Engineer: The target is aspartate racemase from Erwiniaceae, possibly a single domain of it: MTNSIGILAGMGPRSTAPFIDMLVSECQSQYGACFDMDFPRMHIISLPTPFWPGQPVDDQAMIAALRSGVRELVQAGVSFIAVPCNLAHNYFSEMEQVAGGIPVLHIAASAVQQIPPPVNYVTLLATEPTLDAGYWQQKLLAEGKQLFDNPQLRSLTTALITSIKQQGYQSETVSRLWQQITGLITENRSGAVLIACTDISPLLDSGEYPFVTIDSAASLAKDVIRRYQQQRQAAGR

The starting design is an 80-residue minibinder: MSEIDKVILKALAQLQQYIDNGDDWSFERTAKTLIKIVRKFLREKPGEVTEGLFERLIAYGEELRDLIIEHEIKKKAREQ

In silico complex, binder last:
Amino acid sequence: MTNSIGILAGMGPRSTAPFIDMLVSECQSQYGACFDMDFPRMHIISLPTPFWPGQPVDDQAMIAALRSGVRELVQAGVSFIAVPCNLAHNYFSEMEQVAGGIPVLHIAASAVQQIPPPVNYVTLLATEPTLDAGYWQQKLLAEGKQLFDNPQLRSLTTALITSIKQQGYQSETVSRLWQQITGLITENRSGAVLIACTDISPLLDSGEYPFVTIDSAASLAKDVIRRYQQQRQAAGR
Amino acid sequence: MSEIDKVILKALAQLQQYIDNGDDWSFERTAKTLIKIVRKFLREKPGEVTEGLFERLIAYGEELRDLIIEHEIKKKAREQ
């Protein structure tokens, strides 16, 4: 039986294409996909959502949009759903409810699975609303991991994200803030850095680090294709 | 022992560590996060609250209360 993947993307819109590219790359790396028929059927929604940075989030409007997108994927007959957006996971239970037994992968669970077993003290680079939502802490606690978190790290991370948006990746300010953040992580002996912000992810390519780096969207993409392959093998081809 | 038990027990241990280290900021953030996690669990998965889990949740709440009291006492002793 042919399996299909549901992808609820578009949060933000610029993140949709990179995530799909990650999925294609994972097909190639995990099982050697080469020809068009080697790749999964995907149902992709690039969903605009009522989120405005710097303004209070209207939870009911966000829930309504997310439920609508999940319902469309369910109606399309997908085998499981991935949501490459950390903010959307504030409403994970609402998405699961509408999914009606169709699995919804959790971006933080996918990322936590990538932490090497000996590493117990980790850092999460994210917006403060993501840090305050609690679902990352819940997934980390369930696996016995402790999060490096303090006001200085939060302030530097927020400034970094703001500077990337205002000045771009070539900015001296962005470079300096990134060096301050990675230095702080190293000084506090955090063994892994989890990235839960698409603006930060490109900075991972700028150097080598004494800690493991884990991008949450990339971890989700890896988990999506792993699950697809397992279902494909269980179905006999 | 359920996943919510593991999460609560790990959080309570971290809270004691923060008291011992005088890390007031981390204590207050972790306590707020724990309460948020438990409220969300109870709202979303009430059918998972067995008689035994209910009794353990009461005990966990009493432990959290004691940690908050100890935290406030030590925090006030450091303020000048």

How does it sit?

Analyst: Two helices make the contacts. On binder helix 1, Glu3, Val7 and Lys10 lie against a patch formed by target Gln138, Leu141 and Ala142, and Tyr18 hydrogen-bonds to target Gln146. On helix 2, Trp25 covers target Asp149, Asn150, Pro151 and Arg154, while Arg29 and Lys36 engage target Asp132. Binder Thr33 and Ile37 rest on target Gln137 and Gln138, and binder Lys40 and Glu44 reach target Asn90 and Ser93. Every structure and binding outcome here comes from computation rather than experiment.

Engineer: What happens in the first round, with R29G?

Analyst: Predicted affinity is far lower. Binder Arg29 forms a salt bridge with target Asp132, despite lying near the positive target Arg154. Glycine removes that bridge and tends to loosen helices, and either effect could matter. The variant has no reliable placement, so the start remains the working design.

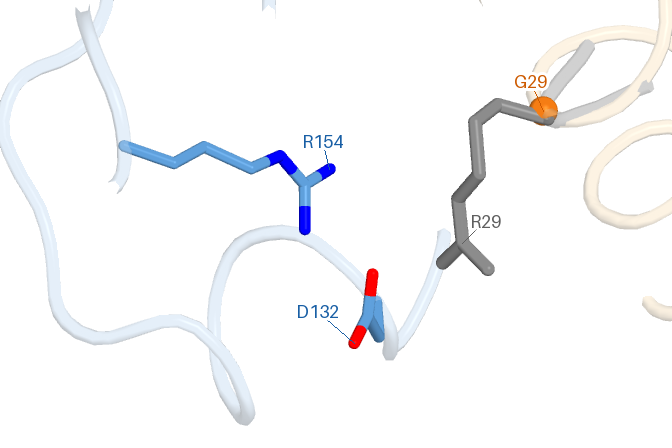
R29G overlaid on the earlier pose, with the old side chain gray, the new residue orange, and target Asp132 and Arg154 blue. Dashes in these pictures mark polar contacts in a single prediction; the text counts only contacts that most of the models share.

Engineer: What about V7W, Y18N, W25Q and K40F together?

Analyst: They score far below the working design. The edits enlarge a packed valine, shorten the tyrosine that reaches target Gln146, remove the broad tryptophan ring and replace the lysine bonded to target Asn90's backbone. The new contacts are uncertain, and no single edit can be blamed.

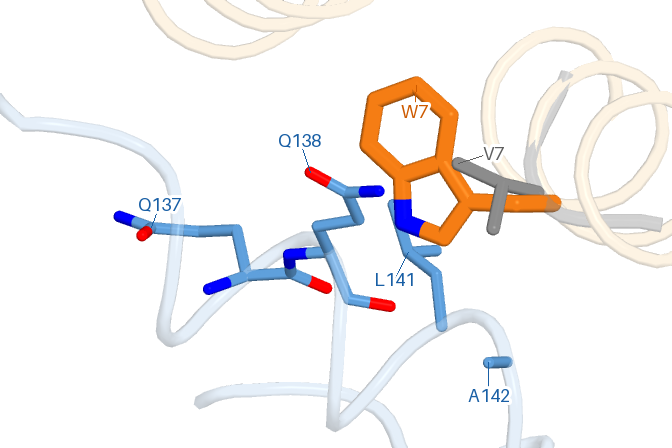
V7W overlaid on the earlier pose, beside target Gln137, Gln138, Leu141 and Ala142.

Engineer: And E3L, early in helix 1?

Analyst: Predicted affinity is lower. Binder Glu3 rests against target Ala142, which might seem a suitable neighbor for leucine. But the variant cannot be placed with confidence, and the contacts don't explain the drop.

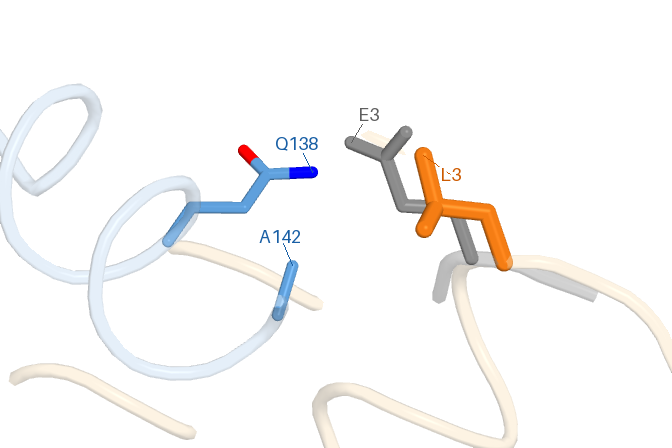
E3L beside target Gln138 and Ala142.

Engineer: How does E44Y fare?

Analyst: It scores far below the working design. Binder Glu44 touches and hydrogen-bonds to target Ser93, close to the negative target Glu94. Tyrosine removes that like-charge pairing but yields no dependable pose. Its ring may be too bulky here.

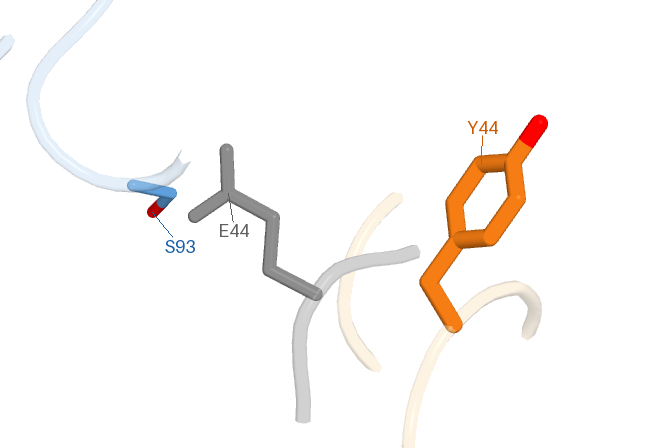
E44Y overlaid on the earlier pose, beside target Ser93.

Engineer: What does S26N do on helix 2?

Analyst: Predicted affinity is far higher. Binder Ser26 only grazes target Asp149, whereas Asn26 hydrogen-bonds to its backbone. The longer side chain plausibly spans a gap that serine cannot. Although binder Lys10 loses contact with target Leu141, this becomes the working design.

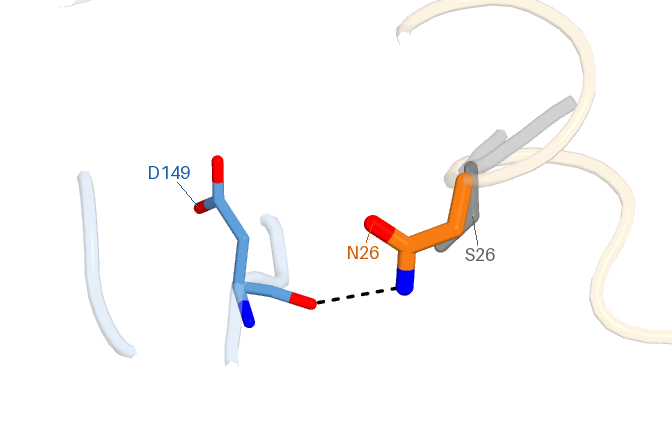
S26N beside target Asp149.

Engineer: With Asn26 in place, what about R29D?

Analyst: That scores far below the working design. An acid replaces the arginine paired with target Asp132, so attraction may turn into repulsion in this arrangement. No trustworthy pose is available to confirm that.

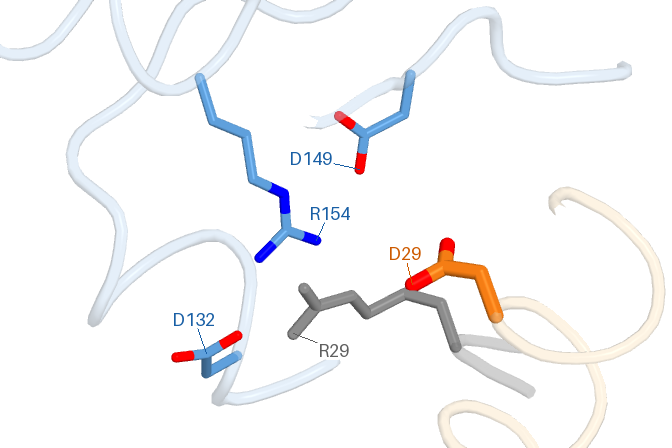
R29D with target Asp132, Asp149 and Arg154.

Engineer: And V7A?

Analyst: Predicted affinity is much lower. Binder Val7 nestles among target Gln138, Leu141 and Ala142. Alanine has two fewer methyl groups and probably leaves this largely nonpolar patch underfilled, though the variant's placement is uncertain.

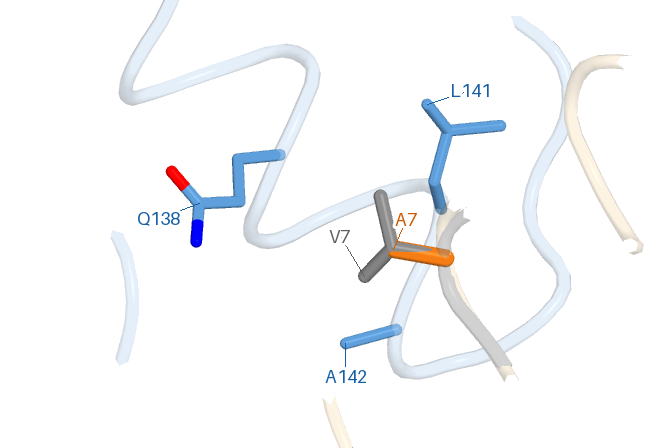
V7A overlaid on the earlier pose, among target Gln138, Leu141 and Ala142.

Engineer: This round combines V7L, A11V, Q14S and Y18S. What is the result?

Analyst: It scores far below the working design, with no clear pose. Binder Val7 and Ala11 both touch target Leu141, and larger residues could crowd it. Binder Gln14 bonds to target Lys145's backbone and Tyr18 to target Gln146, and serines may reach neither. These effects cannot be separated.

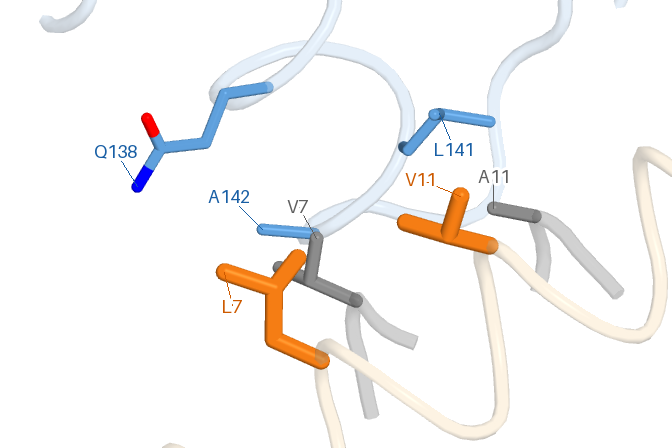
V7L and A11V with target Gln138, Leu141 and Ala142.

Engineer: What about Q17V on helix 1?

Analyst: Predicted affinity is about unchanged. Binder Gln17 only brushes target Gln146, and valine makes no lasting contact. Binder Tyr18 loses its bond to that same residue while Lys10 regains target Leu141, changes that may offset each other. The working design keeps Gln17.

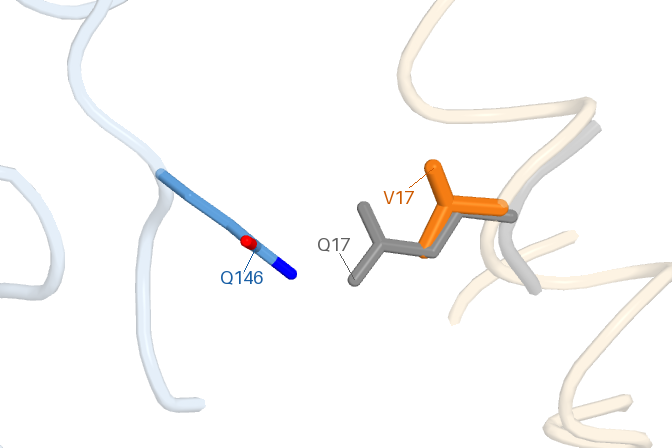
Q17V beside target Gln146.

Engineer: And Q14I, one turn away?

Analyst: It scores above the working design and is carried forward. Isoleucine gives up the hydrogen bond to target Lys145's backbone but still lies against target Gln146. Binder Lys10 now touches target Leu141 and bonds to the backbone of target Gly144, so the benefit may be partly indirect.

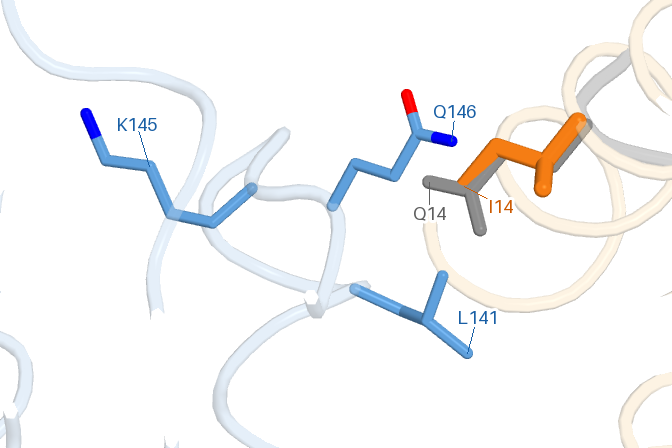
Q14I with target Leu141, Lys145 and Gln146.

Engineer: How does Q17R do on that design?

Analyst: Predicted affinity is far lower. In this working design, binder Gln17 hydrogen-bonds to target Gln146, which arginine hardly contacts. Binder Lys10 also loses its bond to target Gly144. Losing both may explain the contrast with valine, which replaces a Gln17 that is scarcely engaged.

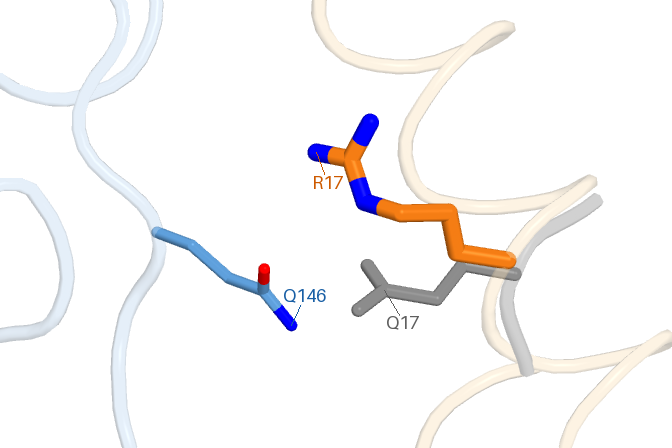
Q17R beside target Gln146.

Engineer: What does K6I change?

Analyst: It scores about level with the working design and is not kept. Binder Lys6, on helix 1, skims target Leu141 and Ala142. Isoleucine settles against that alanine, but binder Lys10 loses its bond to target Gly144, perhaps cancelling the gain.

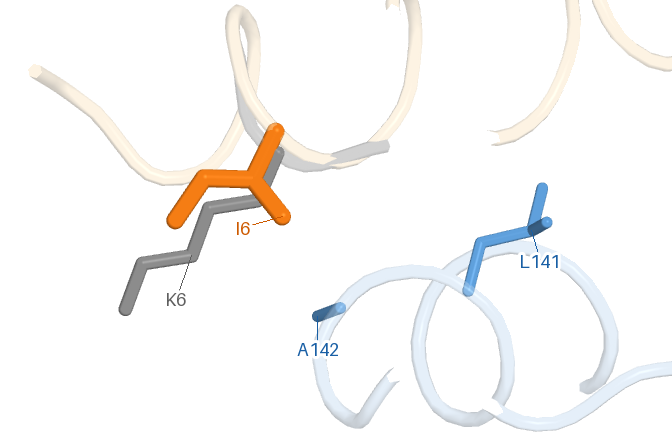
K6I beside target Leu141 and Ala142.

Engineer: What about K6R, K10N, I14Q and E44D together?

Analyst: Predicted affinity is higher, and all four enter the working design. Binder Arg6 bonds to the backbone of target Ala142. Asn10 trades lysine's backbone bond at target Gly144 for one at Leu141, and the restored Gln14 recovers its bond to target Lys145. Binder Asp44 keeps glutamate's contacts. Elsewhere, binder Arg29 switches its salt bridge from target Asp132 to Asp149. The row of backbone bonds plausibly helps, but no edit can be credited alone.

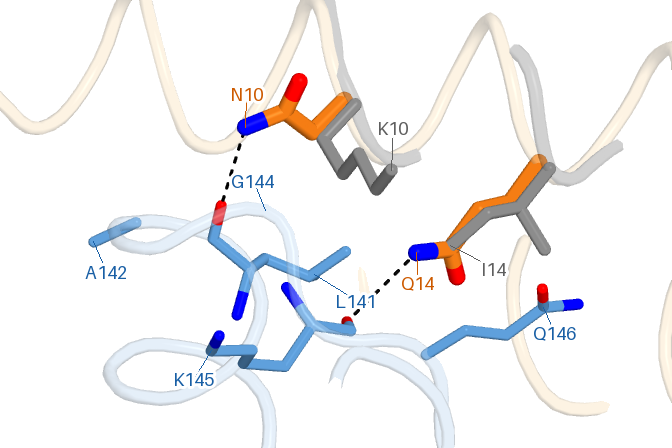
K10N and I14Q with target Leu141, Ala142, Gly144, Lys145 and Gln146.

Engineer: And D44N?

Analyst: Predicted affinity is essentially the same. Asparagine preserves the contact and hydrogen bond with target Ser93 while removing the negative charge near target Glu94. That suggests the repulsion costs little. Asp44 stays.

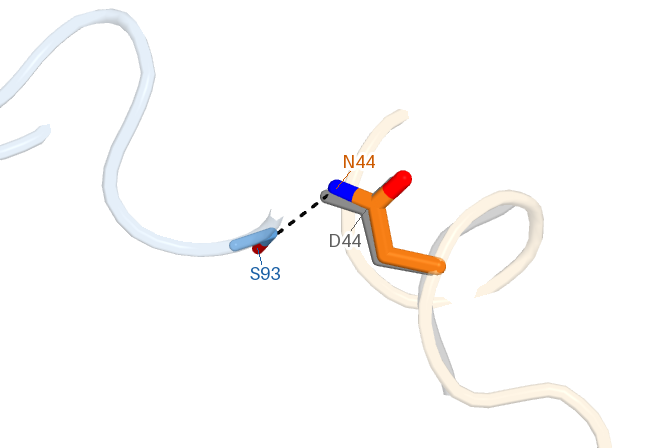
D44N beside target Ser93.

Engineer: How does R29D fare in this working design?

Analyst: It scores about level, so Arg29 stays. Here the binder's arginine pairs with target Asp149 and sits near the like-charged target Arg154. Aspartate reverses those roles, pairing with Arg154 and sitting near Asp149. That looks like an even exchange. The same edit is very costly in the earlier design, where the arginine pairs with target Asp132, so its effect appears to depend on the surrounding interface.

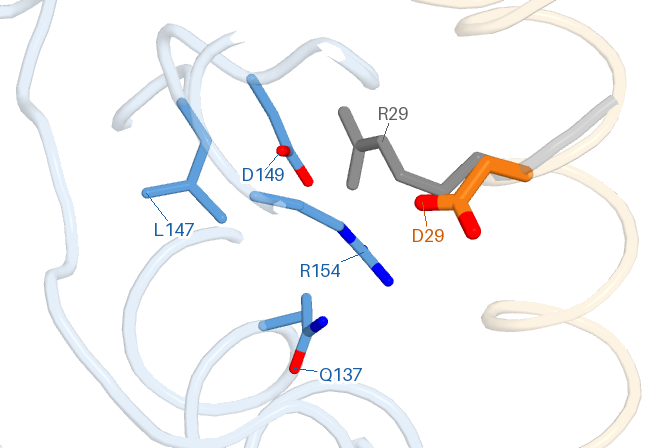
R29D with target Gln137, Leu147, Asp149 and Arg154.

Engineer: Which design is best overall?

Analyst: The one carrying K6R, K10N, S26N and E44D, with position 14 back at its original glutamine. Its predicted affinity is far higher than the start's, and its interface is modelled with confidence.

Its sequence is: MSEIDRVILNALAQLQQYIDNGDDWNFERTAKTLIKIVRKFLRDKPGEVTEGLFERLIAYGEELRDLIIEHEIKKKAREQ

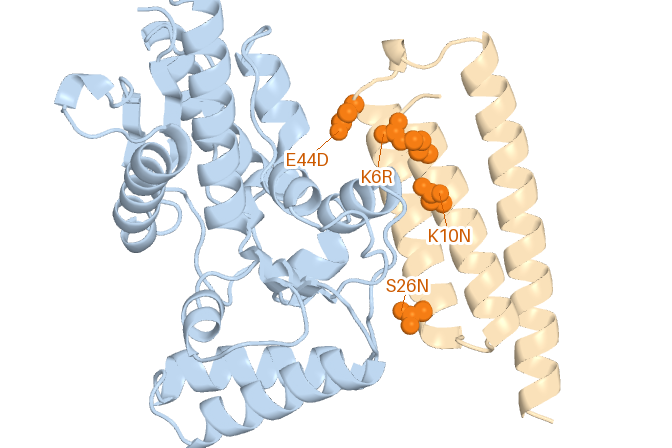
The final complex, with the target pale blue, the binder pale orange and the side chains that differ from the start as orange spheres.

Engineer: What does this target want from a binder?

Analyst: The predictions favor polar side chains that reach the target's exposed backbone. Binder Asn26, bonding to target Asp149, is the clearest case. Binder Arg6, Asn10 and Gln14 follow the same pattern, though their support comes from a combined round, and isoleucine also serves at 14.

They also favor valine at binder position 7, against target Leu141 and Ala142, and glutamate over leucine at 3. In the final design, Glu3 hydrogen-bonds to target Gln138 and forms a salt bridge with target Lys139. Binder Gln17 and Tyr18 hold target Gln146, and Trp25 supplies broad packing, although neither aromatic residue is edited alone. Position 44 suits a modest polar side chain that bonds to target Ser93, charged or not. At 29, arginine is the safer choice, since aspartate is tolerated in only one of two settings.

The edits to avoid, by these predictions, are alanine at 7, arginine at 17, glycine at 29 and tyrosine at 44.